Student: The target is an HTH merR-type domain-containing protein from Actinomycetes: MTTYRISQLAERSGVPATTLRFYEDAGLLPADRTPSGYRVYGEDAVERLAFISSAKLLGLALEEIRELLDVREEGVCASVRARMLPLAADRIAETDGRIAELRAFSAWCRRIGSGSFAAGHRTARKPCP

The starting antibody Fv, numbered sequentially along each chain, is: VH: QVQLKQSDAELVKPGASVKISCKASGYTFTSSSIHWVKQKPEQGLDWIGYIIPILGFEKYNEKFKDKVTLTADKSSSTASMHLNSLTSEDSAVYFCKRAKIRGDYWGQGTTLTVSS VL: DILMTQSHKFMSTSVGDRVSITCKASQDIRGYLAWYQQKPGRSPKVLIYSGYNRYTGVPDRFTGSGSGTDFTLTISNVQSEDLTDYFCQQYKKSPYTFGVGTKLELK

Structure prediction before any mutation:
């Protein structure tokens, strides 16, 4: 049975140790303790952290994520998945729109920076974000 | 600033239904789940269930599954608990609460009295 | 369901004393435990989460300890406003059950 100390879990999961401590303090990632008092985590912690990261991308708050983690462990995933799919679709649409906005602004910045008139042009001197 | 305002005390007859509301203010309603808790006089607390407003997802304690229905109205920032087929065993104080990490907020409680 | 047992419904103490309130889970809940204080006619107020972490604004005299199945809330230097009810709650697995409570009374 593989166990991890907090630094090993950070490496394994890609989540910084300070974030792991915050998650533990918030009740998302409770740890077992060694006899000497060090935190230890099992492989289920890695899967839990992957879910937390994905759910945050959907805009869920950490308390809701903790509650969904408990439901997921109970095996009632289908109804949760069905509720999450429209949310994920909305988030994808928002992100695509944001990418399009950034690309347009980048193109505007390049025209200003590469054009011989950009330095003297009052409207062209608006900063890029 | 975060505030959960519950509806007023109710006095109802056995067999009726009742709705207890919980209006949220001072935060974005969809950002947290709303939990419901029952407290009978001189007894402990019973966890009823929660609703996650952004998902419309409800989880119930099996003890209350046939008694209680939880809803949330995002436009009015109001969570509601519907109790059906009331008996004297349903007489209690009912609390809504928002669990937010490092900030746990409770409504003031709604006293329900079921009496003939 | 996970049963939460508080072995003493009533405990007597004096202002300035140290008192420990216990809570036992019927199965391993790791550290998924909270302690609540409730004054008469008021809503519960969380004191401790994750078994040992004090919520913001909770006085240092309140200390949570334990893990697994056995948990303790210790109140050092008891104040008169501390003479009220205390509940534990597990949030490891739904239903998120409470202990029946311990009333702390003046000796």
């Amino acid at each position: 049975m593989t166990t991890y100390r907090i630094s090993q879990l950070a490496e394994r999961s890609g989540v910084p140790a300070t974030t792991l401590r915050f998650y533990e303090d918030a009740g998302l990632l409770p740890a077992d303790r060694t006899p000497s008092g060090y935190r230890v985590y099992g492989e289920d912690a890695v899967e839990r952290l992957a879910f937390i990261s994905s759910a945050k991308l959907l805009g869920l708050a950490l308390e809701e994520i903790r509650e969904l983690l408990d439901v997921r462990e109970e095996g009632v995933c289908a109804s949760v998945r069905a509720r999450m799919l429209p949310l994920a679709a909305d988030r994808i649409a928002e992100t695509d729109g944001r990418i399009a906005e950034l690309r347009a602004f980048s193109a505007w910045c390049r025209r200003i920076g590469s054009g011989s008139f950009a330095a003297g042009h009052r409207t062209a001197r608006k900063p890029c974000p | 600033q975060v505030q959960l305002k519950q509806s007023d005390a109710e006095l109802v007859k056995p067999g009726a239904s009742v709705k207890i509301s919980c209006k949220a203010s001072g935060y974005t309603f969809t950002s947290s789940s709303i939990h419901w808790v029952k407290q009978k006089p001189e007894q402990g607390l019973d966890w009823i269930g929660y609703i996650i407003p952004i998902l419309g997802f409800e989880k119930y304690n099996e003890k209350f599954k046939d008694k209680v229905t939880l809803t949330a109205d995002k436009s009015s920032s109001t969570a509601s608990m519907h109790l059906n087929s009331l008996t004297s065993e349903d007489s209690a104080v009912y609390f809504c609460k928002r669990a937010k990490i490092r900030g746990d907020y409770w409504g003031q409680g709604t006293t329900l009295t079921v009496s003939s | 369901d996970i049963l939460m047992t508080q072995s003493h419904k009533f405990m007597s103490t004096s202002v300035g004393d140290r008192v420990s309130i216990t809570c036992k889970a019927s199965q391993d809940i790791r550290g998924y435990l909270a302690w609540y204080q409730q004054k008469p006619g008021r809503s519960p107020k969380v004191l401790i989460y994750s078994g040992y972490n004090r919520y913001t604004g909770v006085p240092d005299r309140f200390t949570g300890s334990g893990s697994g199945t056995d948990f303790t809330l210790t109140i050092s230097n008891v104040q008169s406003e501390d003479l009220t009810d205390y509940f534990c709650q597990q949030y490891k697995k739904s239903p998120y059950t409470f202990g029946v409570g311990t009333k702390l009374e003046l000796k």

Tutor: All structures and binding outcomes here are computed predictions, with nothing measured in an assay.

Student: The first mutant is VH S32A + VL K93R. S32 hydrogen-bonds through its backbone to target E64, and K93 has no steady contact. Is predicted binding up, down or flat?

Tutor: Up, so this becomes the template. A32 only grazes E64, and R93 sits near the like-charged target R72. VH I54 and F57 gain packing on target G59 and V76, while VH L55 leaves target L60 and VH K59 loses its salt bridge to target E74. The added packing may help, but neither change can be credited alone.

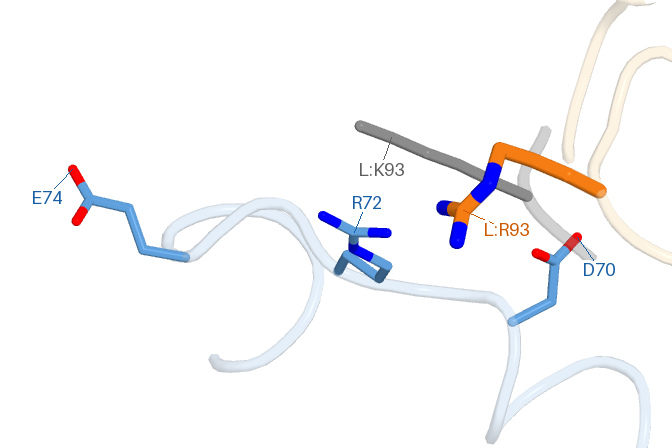
VL K93R near target D70, R72 and E74, with the old side chain gray, the new one orange and target residues blue. Here and below, any dashes link polar atoms that lie close in one sampled model; the discussion ignores those that don't recur across predictions.

Student: VH I54 rests against target G59, L60 and L87. Could I54L cost the binder some of its grip?

Tutor: No, the predicted grip tightens, and L54 is carried forward. It keeps the same partners, and VH L55 regains target L60. Leucine branches farther from the backbone, which may fit this greasy patch better.

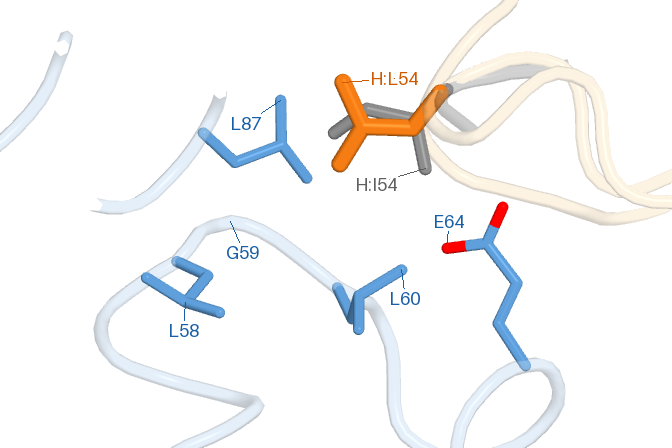
VH I54L beside target L58, G59, L60, E64 and L87.

Student: VH L55 lies against target L60, L68, R83, M84 and L87, while VH K59 brushes target E73. I'm curious whether L55D + K59D binds more firmly than the template.

Tutor: No, far less firmly in the prediction, so the template stays. No reliable pose emerges. Burying a charge among mostly hydrophobic residues is a likely cause, though K59D may contribute.

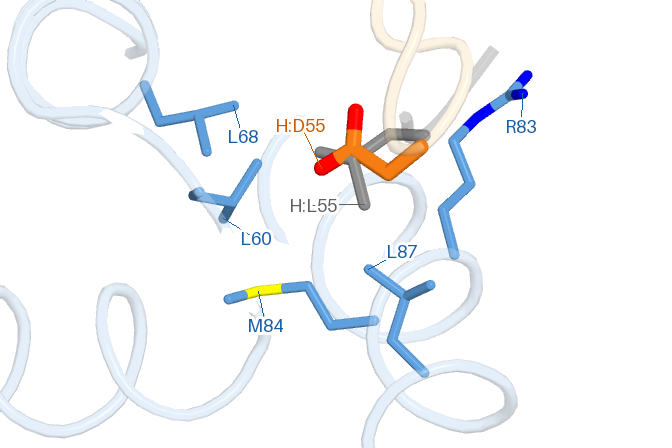
VH L55D laid onto the earlier pose, with target L60, L68, R83, M84 and L87.

Student: VH G56 makes a backbone hydrogen bond to target R83. Up, down or flat after G56N?

Tutor: About flat, as modelled, and the template keeps glycine. N56 makes the same bond, which needs no particular side chain.

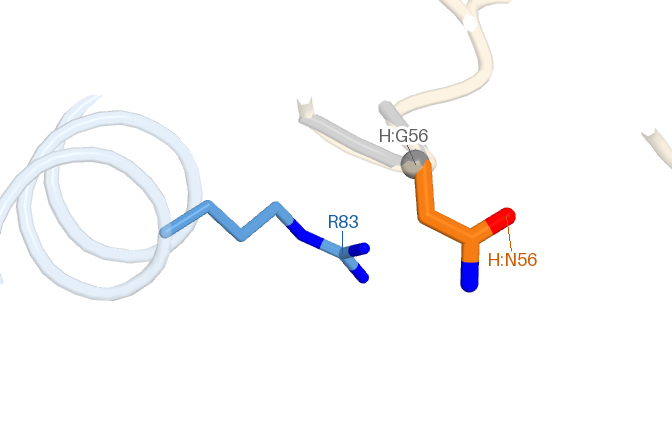
VH G56N next to target R83.

Student: VH I52 packs against target E64 and L68, and VH L54 against G59, L60 and L87. Could I52L + L54E weaken the hold?

Tutor: Yes, the predicted hold is far weaker, and both are dropped. The model cannot place the binder confidently. Glutamate probably suits the leucine-lined patch poorly, but the effect of I52L cannot be separated out.

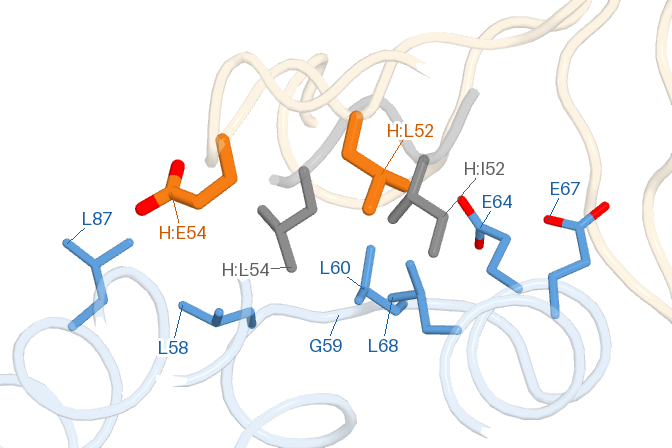
VH I52L + L54E with target L58, G59, L60, E64, E67, L68 and L87.

Student: VH L54 and L55 share target L60 and L87 within that patch. Does L54F + L55P leave the target more firmly bound?

Tutor: No, far less firmly by prediction, so both leucines stay. Again there is no trustworthy pose. Phenylalanine may be too bulky, or proline may distort this CDR-H2 loop, so being nonpolar seems insufficient.

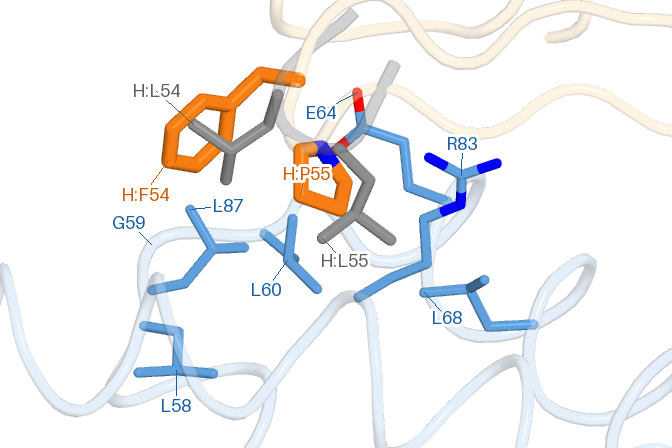
VH L54F + L55P with target L58, G59, L60, E64, L68, R83 and L87.

Student: Next is VH L54D + VL Y96P. L54 covers target G59, L60 and L87, and Y96 hydrogen-bonds to target D70. Which way does binding go?

Tutor: Sharply down in the model, and the template stands. The pose is uncertain. Aspartate would bring charge to the hydrophobic patch, and proline cannot make tyrosine's hydrogen bond; either could be responsible.

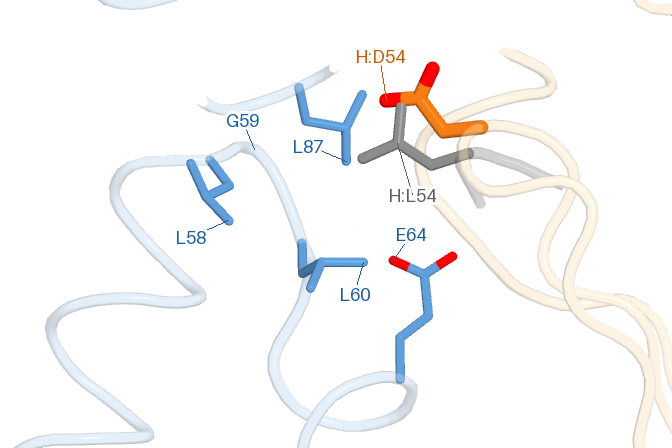
VH L54D laid onto the earlier pose, with target L58, G59, L60, E64 and L87.

Student: VH A32 and K100 only skim target E64 and E63, respectively. Could A32V + K100R cost some grip?

Tutor: Yes, the computed grip loosens, and neither is kept. V32 and VH S33 now engage E64, while R100 still skims E63. However, VH L55 and F57 lose target L87 and V76, and VH Y50 loses its bond to the target E67 backbone. The new contacts may come at the expense of more valuable ones.

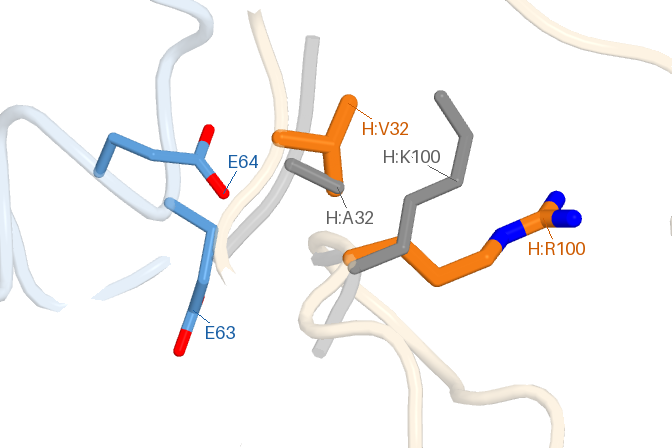
VH A32V + K100R near target E63 and E64.

Student: VL G31 has no steady contact, while VL Y32 bonds to the backbone of target E24 and rests on G27. I'd like to know whether G31N + Y32L binds more firmly.

Tutor: Yes, more firmly as predicted, making it the new template. N31 hydrogen-bonds to the side chain and backbone of target D25, and L32 still rests on G27. VL Y52 and N53 also bond to D25, and VL Y96 to target R66, though VL R30 loses target P30 and A31. The network around D25 plausibly outweighs the losses, but the two changes share the credit.

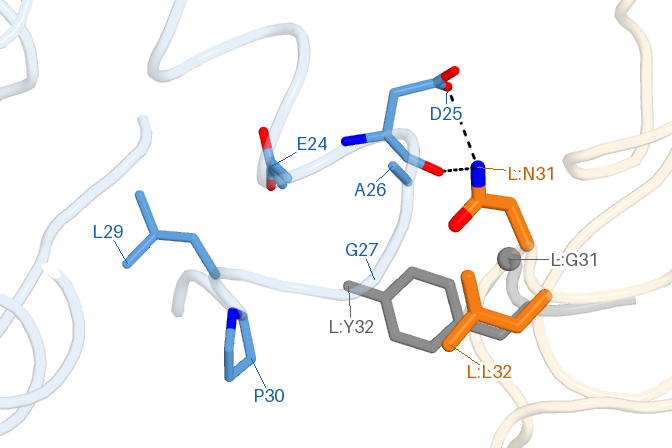
VL G31N + Y32L with target E24, D25, A26, G27, L29 and P30.

Student: VH T30 makes only glancing contact with target G59 and E64. Up, down or flat for T30I?

Tutor: Predicted binding goes down, so threonine stays. I30 finds no steady partner. VH S33 gains target E64, but VH I101 loses target A26 and L62, and VL Y96 loses R66. The contacts don't explain how this peripheral change causes those losses.

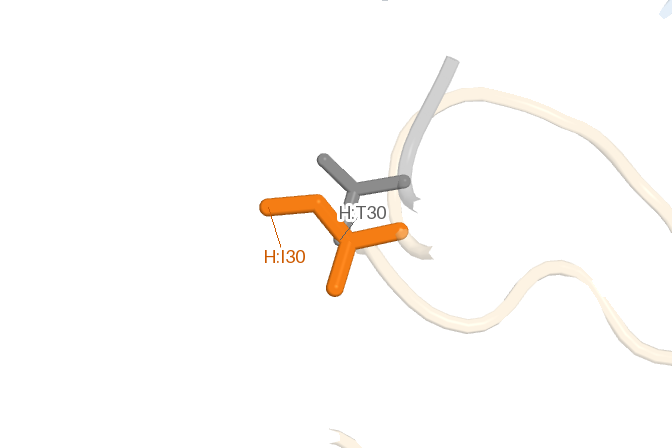
VH T30I, with no target residue close enough to be drawn.

Student: VH I52 sits against target E64 and L68. Could I52N alone loosen the grip?

Tutor: Yes, it loosens in the model, and isoleucine stays. N52 bonds to target E64 and the G59 backbone and packs on A61, but leaves L68. The pose shifts: VH S33 and H35 trade target E67 for E63, and VH Y50 no longer packs on E67. Hydrophobic contact here probably helps keep the binder in register.

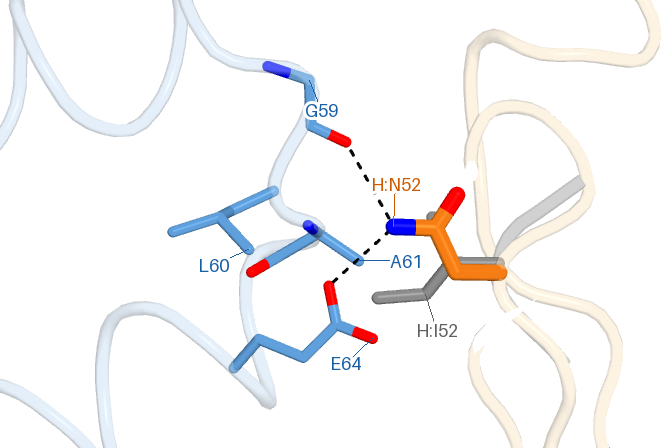
VH I52N with target G59, L60, A61 and E64, the old binder laid onto the new pose.

Student: VL Y52 hydrogen-bonds to target D25. I wonder whether Y52D gives a firmer hold than the template.

Tutor: No, the predicted hold is about as firm, and the template is unchanged. D52 puts a like charge near D25, and VH R102 loses target F22. Perhaps the other bonds to D25 make this one dispensable.

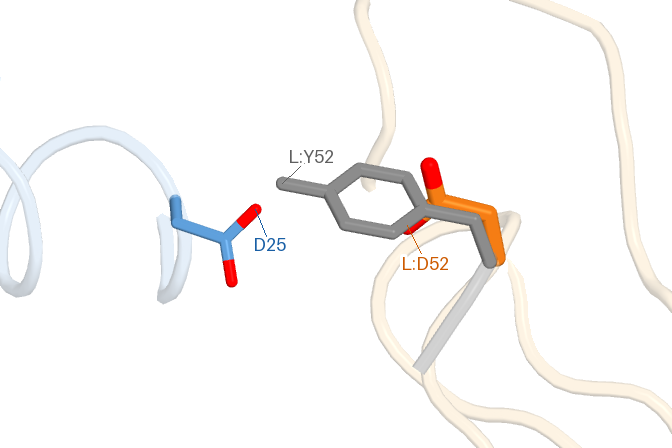
VL Y52D beside target D25.

Student: VH S31 just brushes target A61 and E64. Is binding up, down or flat with S31R?

Tutor: Up, by prediction, and R31 joins the template. It hydrogen-bonds to the backbone of target G59 and packs on A61. The longer side chain apparently reaches a loop that serine could hardly use.

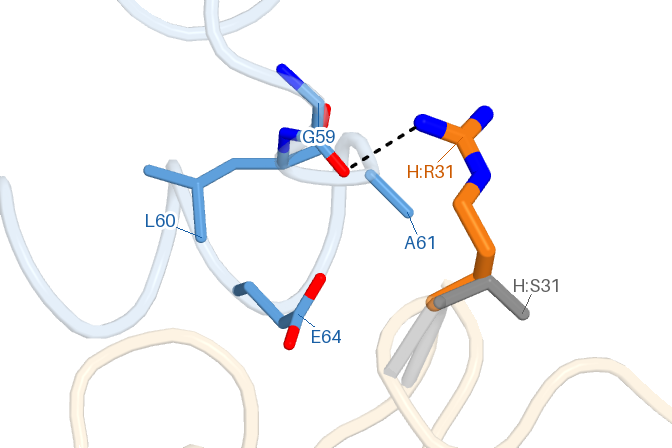
VH S31R with target G59, L60, A61 and E64.

Student: VL N31 bonds to target D25, and VL R93 lies near target R72. Could N31Y + R93Y cost some grip?

Tutor: Yes, the modelled grip slackens, so both are discarded. Neither tyrosine makes a steady contact, and VL N53 also loses D25. Thinning that network is the likelier cause, although R93Y is not tested alone.

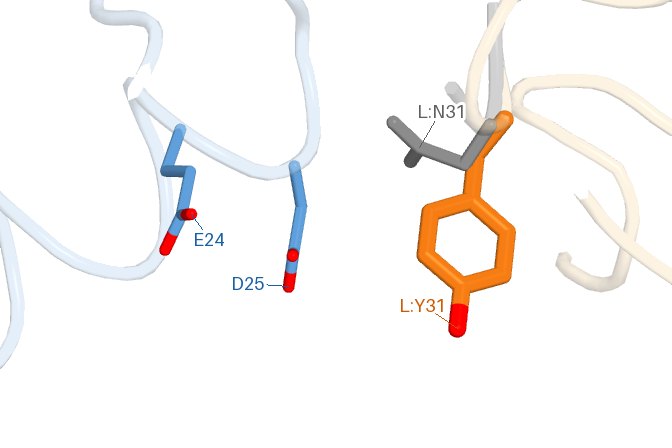
VL N31Y near target E24 and D25.

Student: In this template VH G56 only grazes target R83, and VL R93 still neighbors target R72. Does VH G56Y + VL R93G bind more firmly?

Tutor: No, about as firmly in the prediction, so the template remains. Y56 makes a backbone bond to R83, and G93 brushes target D70. Neither side chain seems important, unless their effects cancel.

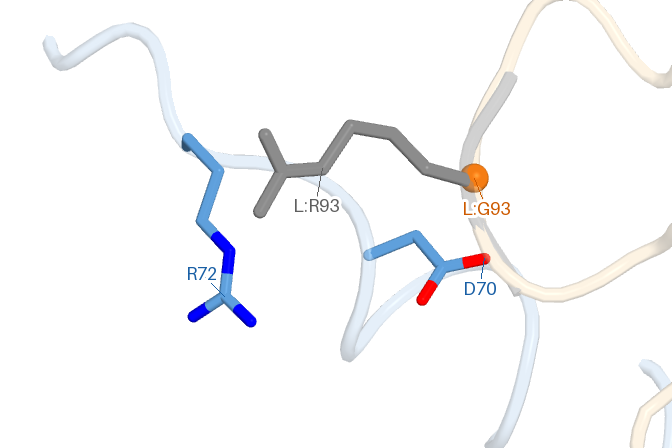
VL R93G near target D70 and R72.

Student: Which design comes out best overall?

Tutor: The one with VH S31R + S32A + I54L and VL G31N + Y32L + K93R. It has a confidently modelled interface and is predicted to bind far better than the start: VH: QVQLKQSDAELVKPGASVKISCKASGYTFTRASIHWVKQKPEQGLDWIGYIIPLLGFEKYNEKFKDKVTLTADKSSSTASMHLNSLTSEDSAVYFCKRAKIRGDYWGQGTTLTVSS VL: DILMTQSHKFMSTSVGDRVSITCKASQDIRNLLAWYQQKPGRSPKVLIYSGYNRYTGVPDRFTGSGSGTDFTLTISNVQSEDLTDYFCQQYKRSPYTFGVGTKLELK

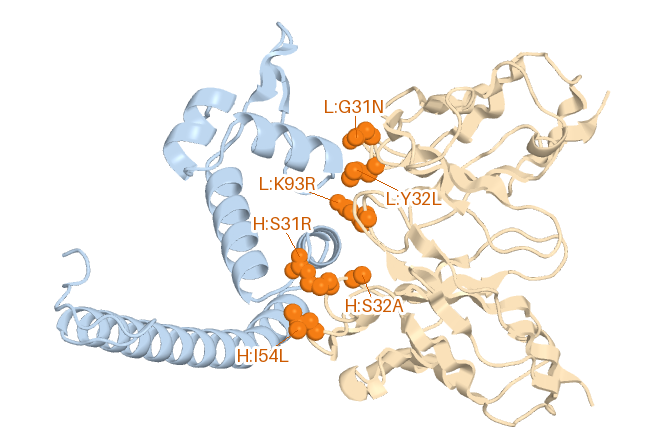
The final complex, with the target pale blue, the binder pale orange and side chains that differ from the start as orange spheres.

Student: So what does this target want from a binder?

Tutor: The predictions favor a hydrophobic CDR-H2, with VH I52, L54, L55 and F57 covering target L60, L68, V71, V76, V80, M84 and L87. VH I101 adds packing on target F22, A26 and L62.

Around that core, they favor hydrogen-bond donors facing the target's acids: VH S33 and H35 at E67, VL Y96 at D70, and VL N31 and N53 at D25. A long donor at VH 31 reaches the target G59 backbone. VH 56, VL 52 and VL 93 look more tolerant.

They disfavor asparagine at VH 52, isoleucine at VH 30 and, judging only from paired changes, acids at VH 54 or 55, extra bulk or proline there, and tyrosine at VL 31. New contacts with target E64 seem a poor trade when existing packing is lost.